Antibody substitutions at a helical face of a DUF83 domain-containing protein

An exposed aspartate, on a target helix that mixes charged side chains with leucines, is contacted by both chains of the starting antibody Fv. The target is a DUF83 domain-containing protein from Thermoplasmatales, possibly one domain of it. All structures and binding changes here are computed, and none is measured.

Target sequence: MRPEEYRGTDVSYSQICDRRLWLSLHNIYISDGNEFIKEGKYLSEVRKHPGYRSVRIGSNVIDNLEIMSDGSMIVHEYKRGRRALKADLLQVAHYLNCLLEIYGKEATGVLHLSGSRKTVTISLNDYLDDLDRAYLLIDTMRSAEIPKARRNPFCRRGCSFVEFCWG

Starting Fv: VH: QVQLQQPGAELVKPGASVKLSCKASGYTFTGYYMNWVKQRPGQGLEWIGNIHPDVGIGNYNERFKSKATLTVDTSSSTAYMQLSSLTSDDSAVYYCARLPGLFSPVGYWGQGTLVTVSA VL: EIVMTQAAPSVPVTPGESVSISCRSSKSFLSTWWGNRLYWFLQRPGQSPQLLIYRISNRASGVPDRFSGSGSGTAFTLRISRVEAEDVGVYYCLQADGVFATFGAGTKLELK

A model of the two together, with the target as the first chain:
């Protein structure tokens, strides 16, 4: 499969919970929320940065894509936490991979952490092996049966399926 | 330092089953597929299958689906392969391996377990 | 379903010579992204296999530059320049297709 055919949210789920990944891959959603809902303060920060907002790349939507005068590109993603999670870093790396596939040029990623007001710079080359493994897991899970529920920090921190798994 | 530790040998009788172990250390066990490979004496390598240690789902070479069952114990970072209904054709060295990824410059192999099926 | 063919079961060589080992796949694997999952391994007598080449042409860590890989489509070659005695063993190509993998039958490099 081509990189832009994978969803960045599924790349993120692959690092968080195998059952939640499975549910997403099988288009099973709960109507009361999107676990990646962006808040008003968060949207305000996105609006302050230069670049094109909500850019569609295949099956993905990038928060902000900045195109420099020399043609180089910067992907800006915004998360609410204080620390960069592996899932967040890999989601940005996935978007860099999608841009490379489409434009033939390596972009730079910047993850903005509103909880600490810090940023993390991401280079695709640092995450290629991790992305390969994430894509292979997604491919495995697409044809698998639903995995058993397993407790993890996401269950208490925003999973829409907490009632489904724990009842 | 990555290591995959396997027992050196197993002597088993025809018709029995054997469960081979592969203890991993030096890396995040749940992050990488564990592969199993067969090599009969004087013969080439045959890929049996692999397992994703976190989700416990195996992918098998069709030729081995009825012979091999792959499992893991994440608490001990150990992968297992059970071979059933043993015959002389199952006499071989069996390796566990973390095969290279698309961008990985390294692959890791156990030392192999010699399984001898004799009457 | 994938068949990997190494046509020569053995290749005799004199130390200092250069040799080529061929591998062919039963179908072409155009990259889903970043290249073909084609690898070369060496198994020396009494040892586990070791990785030489990944992604057709990239040398693994610690592999001397006298080893090089090339190829495209369905045809791949491992070249060994200035063969040394320590290069004796069986060379295997490996093709991965997603999570699945297939070895070639192997080519034994022997001293004359």
């Amino acid at each position: 499969m081509r990189p832009e055919e994978y969803r960045g949210t599924d790349v993120s789920y692959s690092q968080i919970c195998d059952r939640r990944l499975w549910l997403s891959l099988h288009n099973i959603y709960i109507s009361d929320g999107n676990e990646f809902i962006k808040e008003g303060k968060y949207l305000s920060e996105v609006r302050k940065h230069p670049g094109y907002r909500s850019v569609r790349i295949g099956s993905n939507v990038i928060d902000n894509l900045e195109i420099m005068s020399d043609g180089s590109m910067i992907v800006h993603e915004y998360k609410r936490g204080r620390r960069a999670l592996k899932a967040d870093l890999l989601q940005v790396a996935h978007y860099l991979n999608c841009l490379l596939e489409i434009y033939g040029k390596e972009a730079t990623g910047v993850l903005h952490l509103s909880g600490s007001r810090k940023t993390v710079t991401i280079s695709l080359n640092d995450y290629l092996d991790d992305l390969d493994r994430a894509y292979l897991l997604i491919d495995t899970m697409r044809s698998a049966e639903i995995p058993k529920a397993r407790r993890n920090p996401f269950c208490r921190r925003g999973c829409s399926f907490v009632e489904f798994c724990w009842g | 330092q990555v290591q995959l530790q396997q027992p050196g040998a197993e002597l088993v009788k025809p018709g029995a089953s054997v469960k081979l172990s592969c203890k991993a250390s030096g890396y995040t066990f749940t992050g990488y597929y564990m592969n199993w490979v067969k090599q009969r004496p004087g013969q080439g390598l045959e890929w049996i299958g692999n397992i994703h240690p976190d989700v416990g789902i195996g992918n098998y070479n069709e030729r081995f689906k009825s012979k091999a069952t792959l499992t893991v114990d994440t608490s001990s970072s150990t992968a297992y392969m059970q071979l059933s209904s043993l015959t002389s054709d199952d006499s071989a060295v069996y390796y566990c391996a973390r095969l290279p990824g698309l961008f990985s410059p390294v692959g890791y192999w156990g030392q192999g377990t010699l399984v001898t099926v004799s009457a | 379903e994938i068949v990997m063919t190494q046509a020569a079961p053995s290749v005799p060589v004199t130390p200092g010579e250069s040799v080529s080992i061929s591998c062919r796949s039963s179908k072409s694997f155009l990259s889903t992204w970043w290249g073909n999952r084609l690898y070369w391994f060496l198994q020396r007598p009494g040892q586990s296999p070791q990785l030489l080449i990944y992604r057709i042409s990239n040398r693994a860590s610690g592999v001397p530059d006298r080893f090089s890989g090339s190829g495209s489509g369905t045809a791949f070659t491992l070249r060994i320049s200035r063969v040394e005695a320590e290069d004796v063993g069986v060379y295997y190509c490996l093709q991965a297709d997603g999570v699945f993998a297939t070895f070639g039958a192997g080519t034994k490099l022997e001293l004359k």

Numbering runs sequentially along each chain. Antibody residues are marked heavy or light, and unmarked residues, such as that aspartate, Asp132, belong to the target. Each variant is built on and compared with the reference, the best design so far.

Variant 1. Light Val99Asp replaces a CDR-L3 valine that rests against Leu136. Computed binding goes down sharply, and no reliable pose emerges. A carboxylate beside a leucine probably pays for shedding water without finding a partner, and nearby Asp139 may repel it.

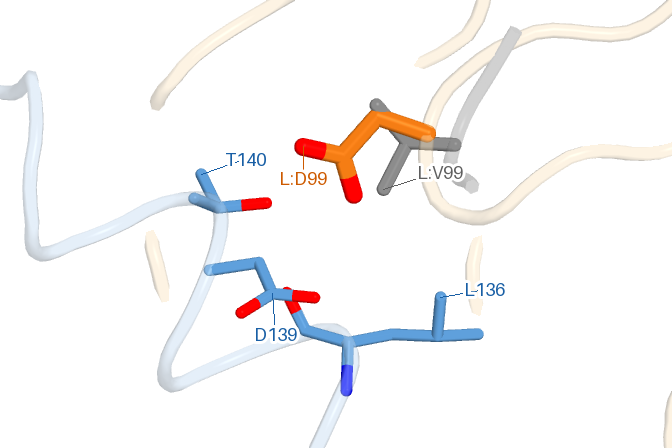
Light Val99Asp overlaid on the reference pose near Leu136, Asp139 and Thr140, with the old side chain gray, the new one orange and target residues blue. These views use one predicted model apiece and draw its polar contacts as dashes; the text counts only contacts that most of the models share.

Variant 2. Heavy Tyr33Arg, heavy Asp54Tyr and light Gly98Tyr enter together. Heavy Tyr33 hydrogen-bonds to Thr140 and the Leu136 backbone, heavy Asp54 holds Arg150 by a salt bridge and a backbone hydrogen bond, and light Gly98 grazes Leu136. The result is a large predicted loss, with the pose left uncertain. Charge or bulk near Leu136 could be responsible, but the three effects cannot be separated.

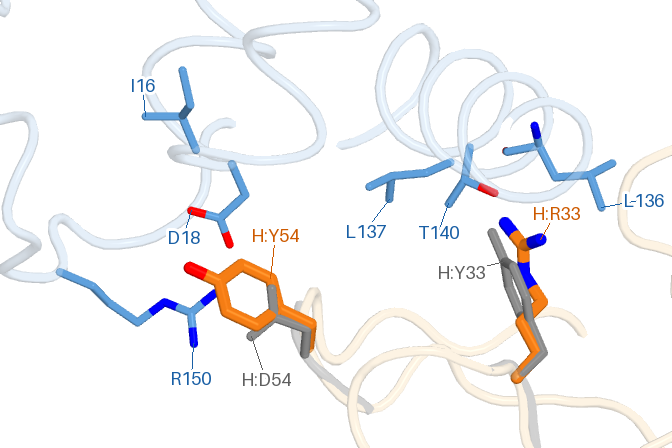
Heavy Asp54Tyr and Tyr33Arg overlaid on the reference pose near Asp18, Leu136, Thr140 and Arg150.

Variant 3. The substitutions are heavy Asp54Asn, Leu102Asn and Phe103Ile. Heavy Asp54 pairs with Arg150. In CDR-H3, heavy Leu102 lies against Asp132 and hydrogen-bonds to it through the backbone, while heavy Phe103 covers Leu128, Asp129 and Asp132. This variant ranks far lower and has no dependable pose. Losing the broad aromatic face is one plausible cause, though it is not tested alone.

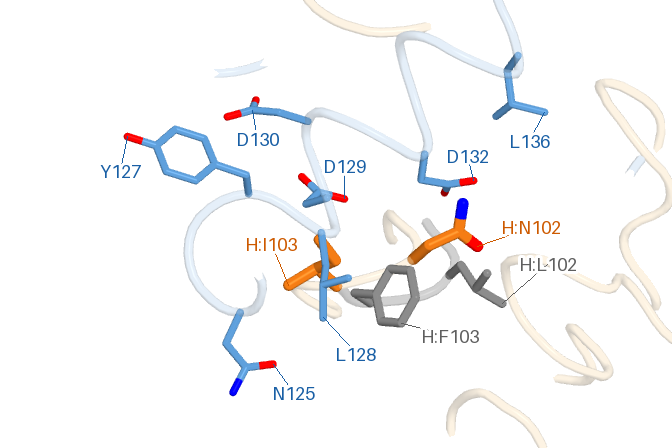
Heavy Phe103Ile and Leu102Asn overlaid on the reference pose near Leu128, Asp129 and Asp132.

Variant 4. Heavy Tyr33Leu exchanges the CDR-H1 tyrosine that hydrogen-bonds to Thr140 and the Leu136 backbone. Computed binding goes up, and this becomes the reference. The leucine packs against Leu136, and heavy Val55 now reaches Met141. A compact nonpolar side chain seems to suit this leucine-lined spot better than a hydroxyl, whose hydrogen bonds must repay the cost of leaving water.

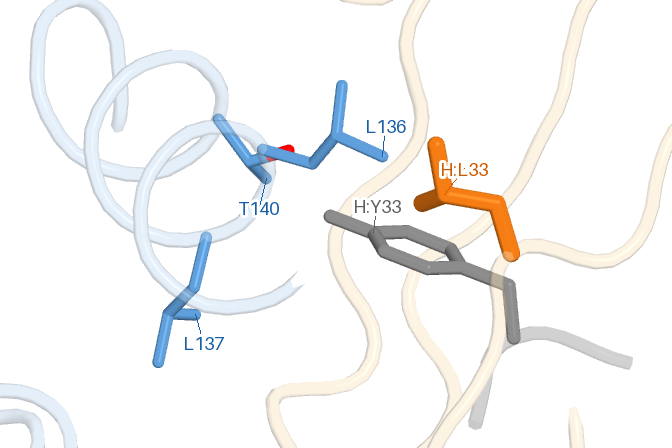
Heavy Tyr33Leu beside Leu136, Leu137 and Thr140.

Variant 5. Heavy Pro100Lys alters a CDR-H3 residue with no persistent target contact. The predicted effect is negative. The lysine finds no steady partner either, and heavy Leu102 loses its backbone hydrogen bond to Asp132. Proline restricts the backbone, so it may hold the loop in shape for its neighbors.

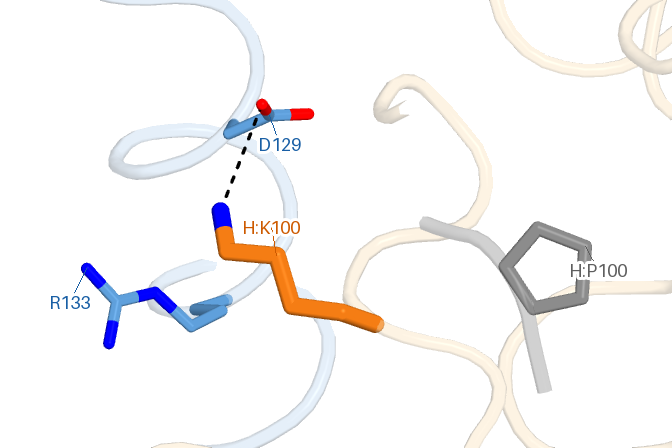
Heavy Pro100Lys near Asp129 and Arg133, with the reference overlaid on the variant's pose.

Variant 6. Light Ser31Tyr enlarges a CDR-L1 residue that only brushes Arg2 and Glu101. Computed binding is essentially unchanged, so the serine stays. The tyrosine hydrogen-bonds to the Met1 backbone and lies against Arg2 and Pro3. Light Thr32 and Trp33 gain contact with Glu101, and heavy Phe103 with Tyr135. Contacts with an exposed, possibly mobile terminus may be worth little.

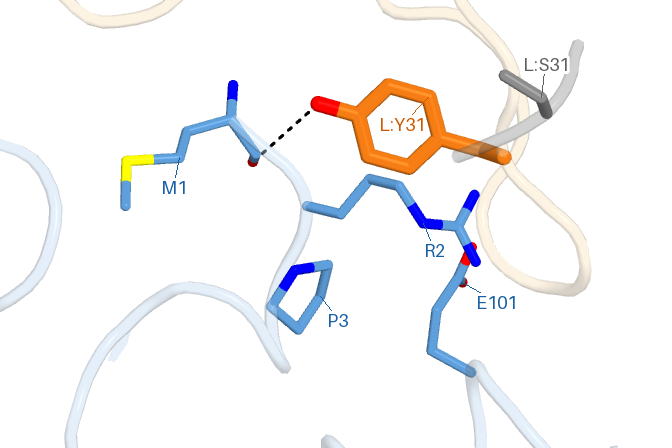
Light Ser31Tyr beside Met1, Arg2, Pro3 and Glu101.

Variant 7. Heavy Tyr32Leu, Asn59Glu and Ser104Arg are combined. In the reference, heavy Tyr32 leans on and hydrogen-bonds to Arg133, heavy Asn59 hydrogen-bonds to Thr140, and heavy Ser104 just reaches Asp129. The set is expected to hurt badly, and its placement on the target is unresolved. Two polar contacts are disturbed and two charges added, so no single cause stands out.

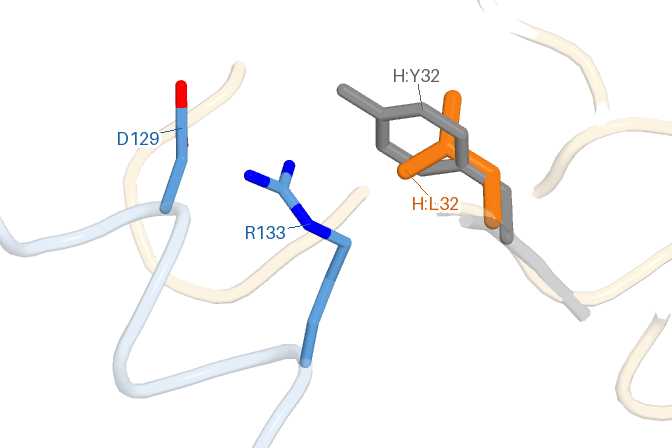
Heavy Tyr32Leu near Asp129 and Arg133.

Variant 8. Heavy Asp54Trp changes the CDR-H2 aspartate that forms a salt bridge and a backbone hydrogen bond with Arg150. It ranks about level with the reference and is not kept. The backbone bond survives, the indole rests on Asp18 and Arg150, and heavy Tyr32 gains contact with Asp129. Aromatic packing apparently offsets the lost salt bridge, so this position need not be acidic.

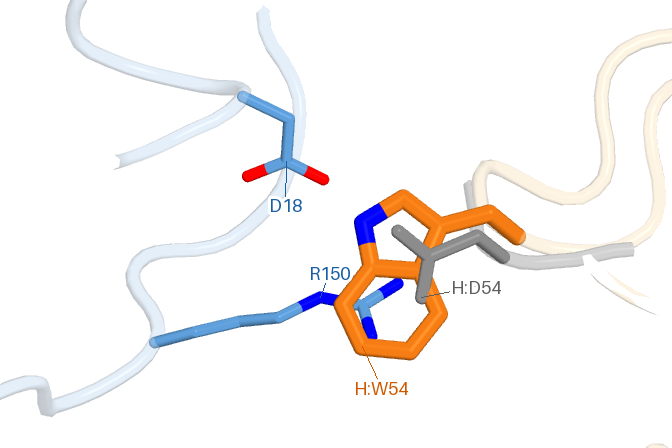
Heavy Asp54Trp beside Asp18 and Arg150.

Variant 9. Heavy Gly31Asp and light Arg37Tyr accompany the reversion heavy Leu33Tyr. Heavy Gly31 makes a backbone hydrogen bond to Arg133, heavy Leu33 touches Leu136, and light Arg37 forms a salt bridge with Asp132. Computed binding drops steeply. The pose shifts, and heavy Val55 leaves Leu137 and Met141. Heavy Asp31 keeps the backbone bond, heavy Tyr33 regains its hydrogen bonds, and light Tyr37 offers Asp132 a neutral hydrogen bond. The reversion undoes an earlier predicted gain, and a more negative antibody probably suits this acidic helix poorly.

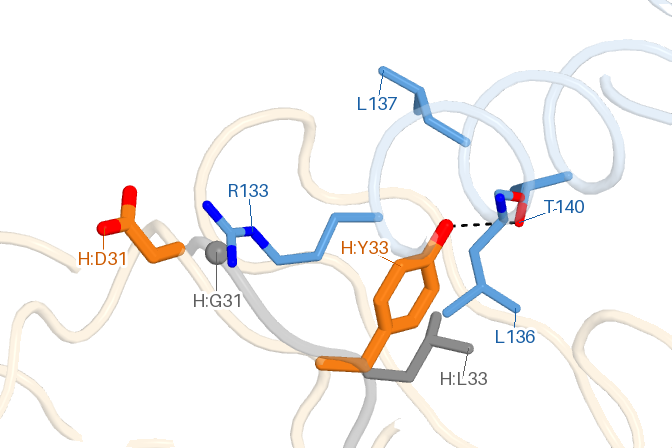
Heavy Leu33Tyr and Gly31Asp near Arg133, Leu136, Leu137 and Thr140.

Variant 10. Heavy Leu102Gln replaces the residue whose backbone hydrogen-bonds to Asp132. The predicted effect is neutral, and the reference stands. Glutamine also hydrogen-bonds to Asp132, which suggests that the position tolerates a polar side chain but profits little from this uncharged one.

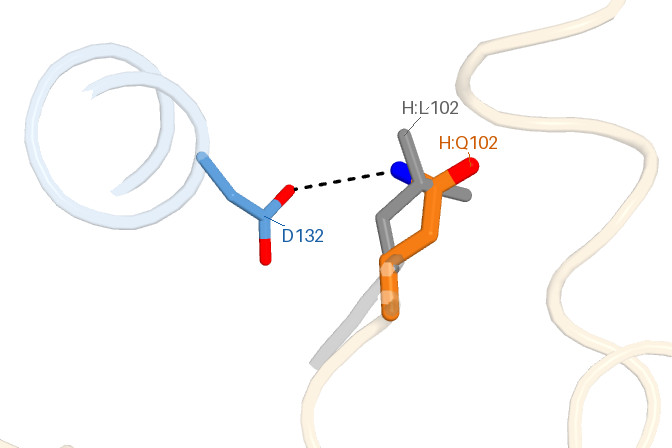
Heavy Leu102Gln beside Asp132.

Variant 11. The substitutions are heavy Gly31Arg, heavy Leu102Arg and light Trp34Lys. The two heavy residues make backbone hydrogen bonds to Arg133 and Asp132, respectively, and light Trp34 sits against Tyr135. Together they give a predicted gain, and all three pass into the new reference. Each forms a salt bridge: heavy Arg31 with Asp130, light Lys34 with Glu101, and heavy Arg102 with Asp132, where it also packs and keeps the backbone bond. Heavy His52 gains Leu136 and Thr140, while heavy Tyr32 loses its packing with Arg133 and heavy Val55 leaves Leu137 and Met141. Charge complementarity is the likely reason, though the credit belongs to the set.

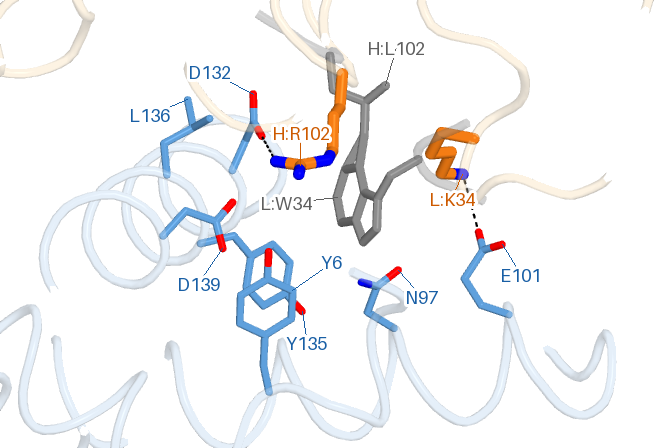
Light Trp34Lys and heavy Leu102Arg near Glu101, Asp132 and Tyr135.

Variant 12. Heavy Arg31Trp, Asn59Phe and Ser104Asn come as a group. Heavy Arg31 pairs with Asp130, heavy Asn59 touches and hydrogen-bonds to Thr140, and heavy Ser104 skims Asp129. The variant ranks lower. In a shifted pose, the tryptophan lies on Arg133, the phenylalanine covers Thr140, Ser143 and Ala144, and the asparagine has no lasting contact. Heavy His52 loses Leu137 and its hydrogen bond to Thr140. The added packing apparently fails to replace the salt bridge and the bonds to Thr140.

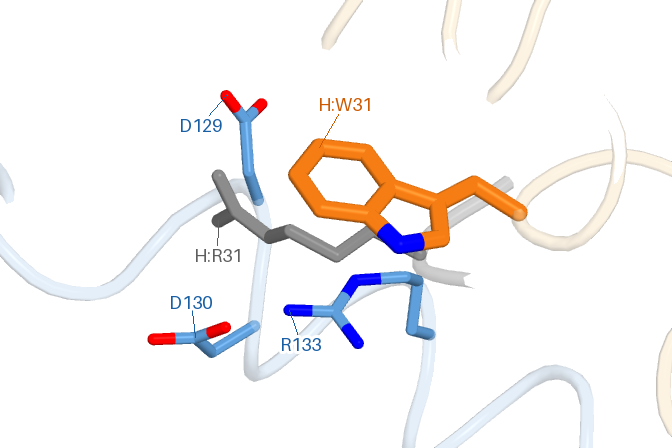
Heavy Arg31Trp near Asp129, Asp130 and Arg133.

Variant 13. Heavy Pro100Lys is tried on the current reference, where the proline still makes no steady target contact. Computed binding goes down. The lysine again lacks a partner, heavy Ser104 gains a hydrogen bond to Asp129, and light Trp33 loses its packing with Glu101. These contacts do not clearly explain the result, but predicted losses on two backgrounds support a structural role for the proline.

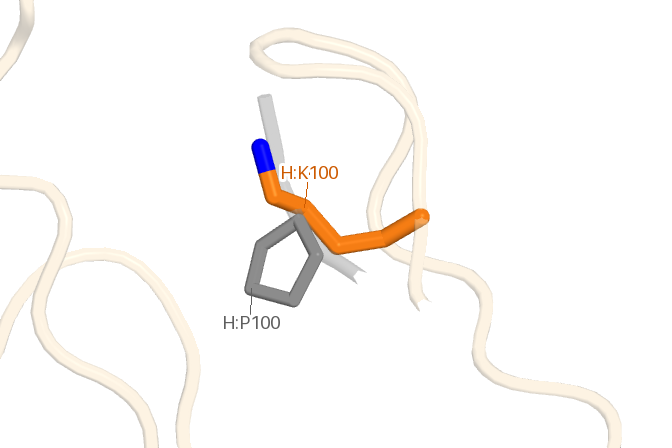
Heavy Pro100Lys, with no target residue close enough to be drawn.

Variant 14. Light Trp33Val shrinks a residue that spans Pro3, Asn97, Glu101 and Tyr135 and hydrogen-bonds to Glu101. Computed binding holds about steady, and the tryptophan is retained. Valine touches Leu100 and Glu101 and makes a backbone hydrogen bond to the latter. Heavy Arg102 picks up Tyr6 and Tyr135, which may compensate for the missing ring.

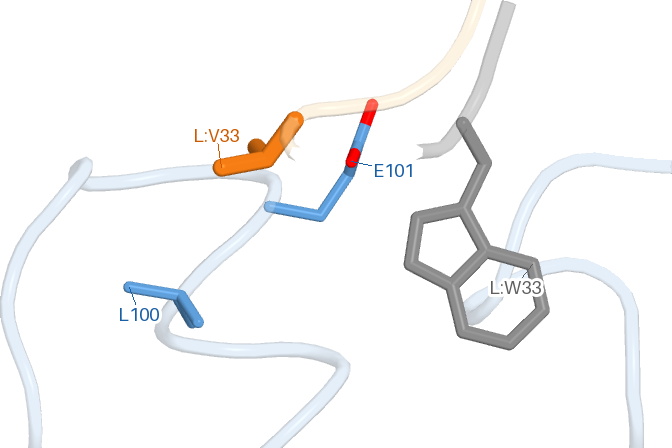
Light Trp33Val near Leu100 and Glu101, with the reference overlaid on the variant's pose.

Variant 15. Light Gly98Ile adds a branched side chain where the glycine makes only glancing contact with Leu136. A large predicted loss follows, with no trustworthy pose. There may be no room here, or CDR-L3 may need a backbone conformation that favors glycine. Either would also fit variant 2, which has tyrosine at this position.

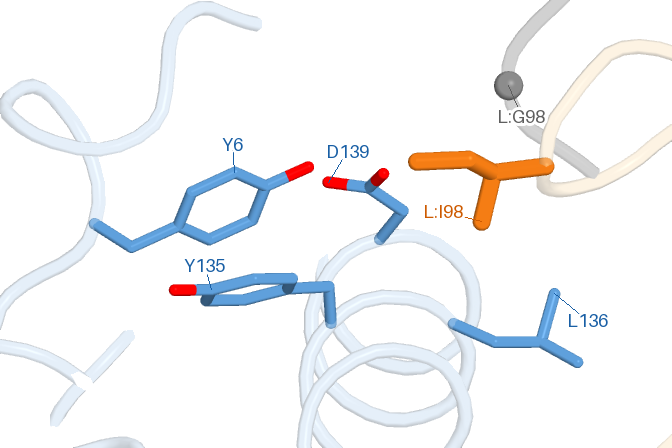
Light Gly98Ile near Tyr6, Tyr135, Leu136 and Asp139.

The best design is variant 11, carrying heavy Gly31Arg, Tyr33Leu and Leu102Arg with light Trp34Lys. It ranks far higher than the start in computed binding, and its interface is predicted with confidence.

Final Fv: VH: QVQLQQPGAELVKPGASVKLSCKASGYTFTRYLMNWVKQRPGQGLEWIGNIHPDVGIGNYNERFKSKATLTVDTSSSTAYMQLSSLTSDDSAVYYCARLPGRFSPVGYWGQGTLVTVSA VL: EIVMTQAAPSVPVTPGESVSISCRSSKSFLSTWKGNRLYWFLQRPGQSPQLLIYRISNRASGVPDRFSGSGSGTAFTLRISRVEAEDVGVYYCLQADGVFATFGAGTKLELK

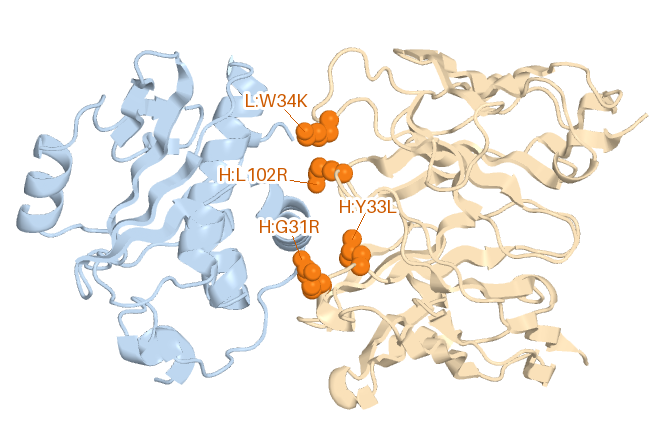
The whole final complex, with the target pale blue, the antibody pale orange and side chains that differ from the start as orange spheres.

The predictions favor a binder that meets this target's acidic residues with long basic side chains: heavy Arg31 at Asp130, heavy Arg102 at Asp132 and light Lys34 at Glu101, supported as a group. Between them, the target's leucines are best met with nonpolar surface, light Val99 at Leu136 and heavy Phe103 at Leu128. Leucine is preferred to tyrosine at heavy 33, although it is not among the final model's direct contacts. Heavy His52 and Asn59 supply hydrogen bonds to Thr140, and heavy Val55 and Ile57 extend the interface to Asp18, Met141 and Pro147.

Light 31, light 33 and heavy 54 each accept a very different side chain with little predicted change, so more contacts alone do not make a better design. The predictions favor keeping heavy Pro100 and light Gly98, and avoiding an acid at light 99 or a positive charge that has no target partner within reach.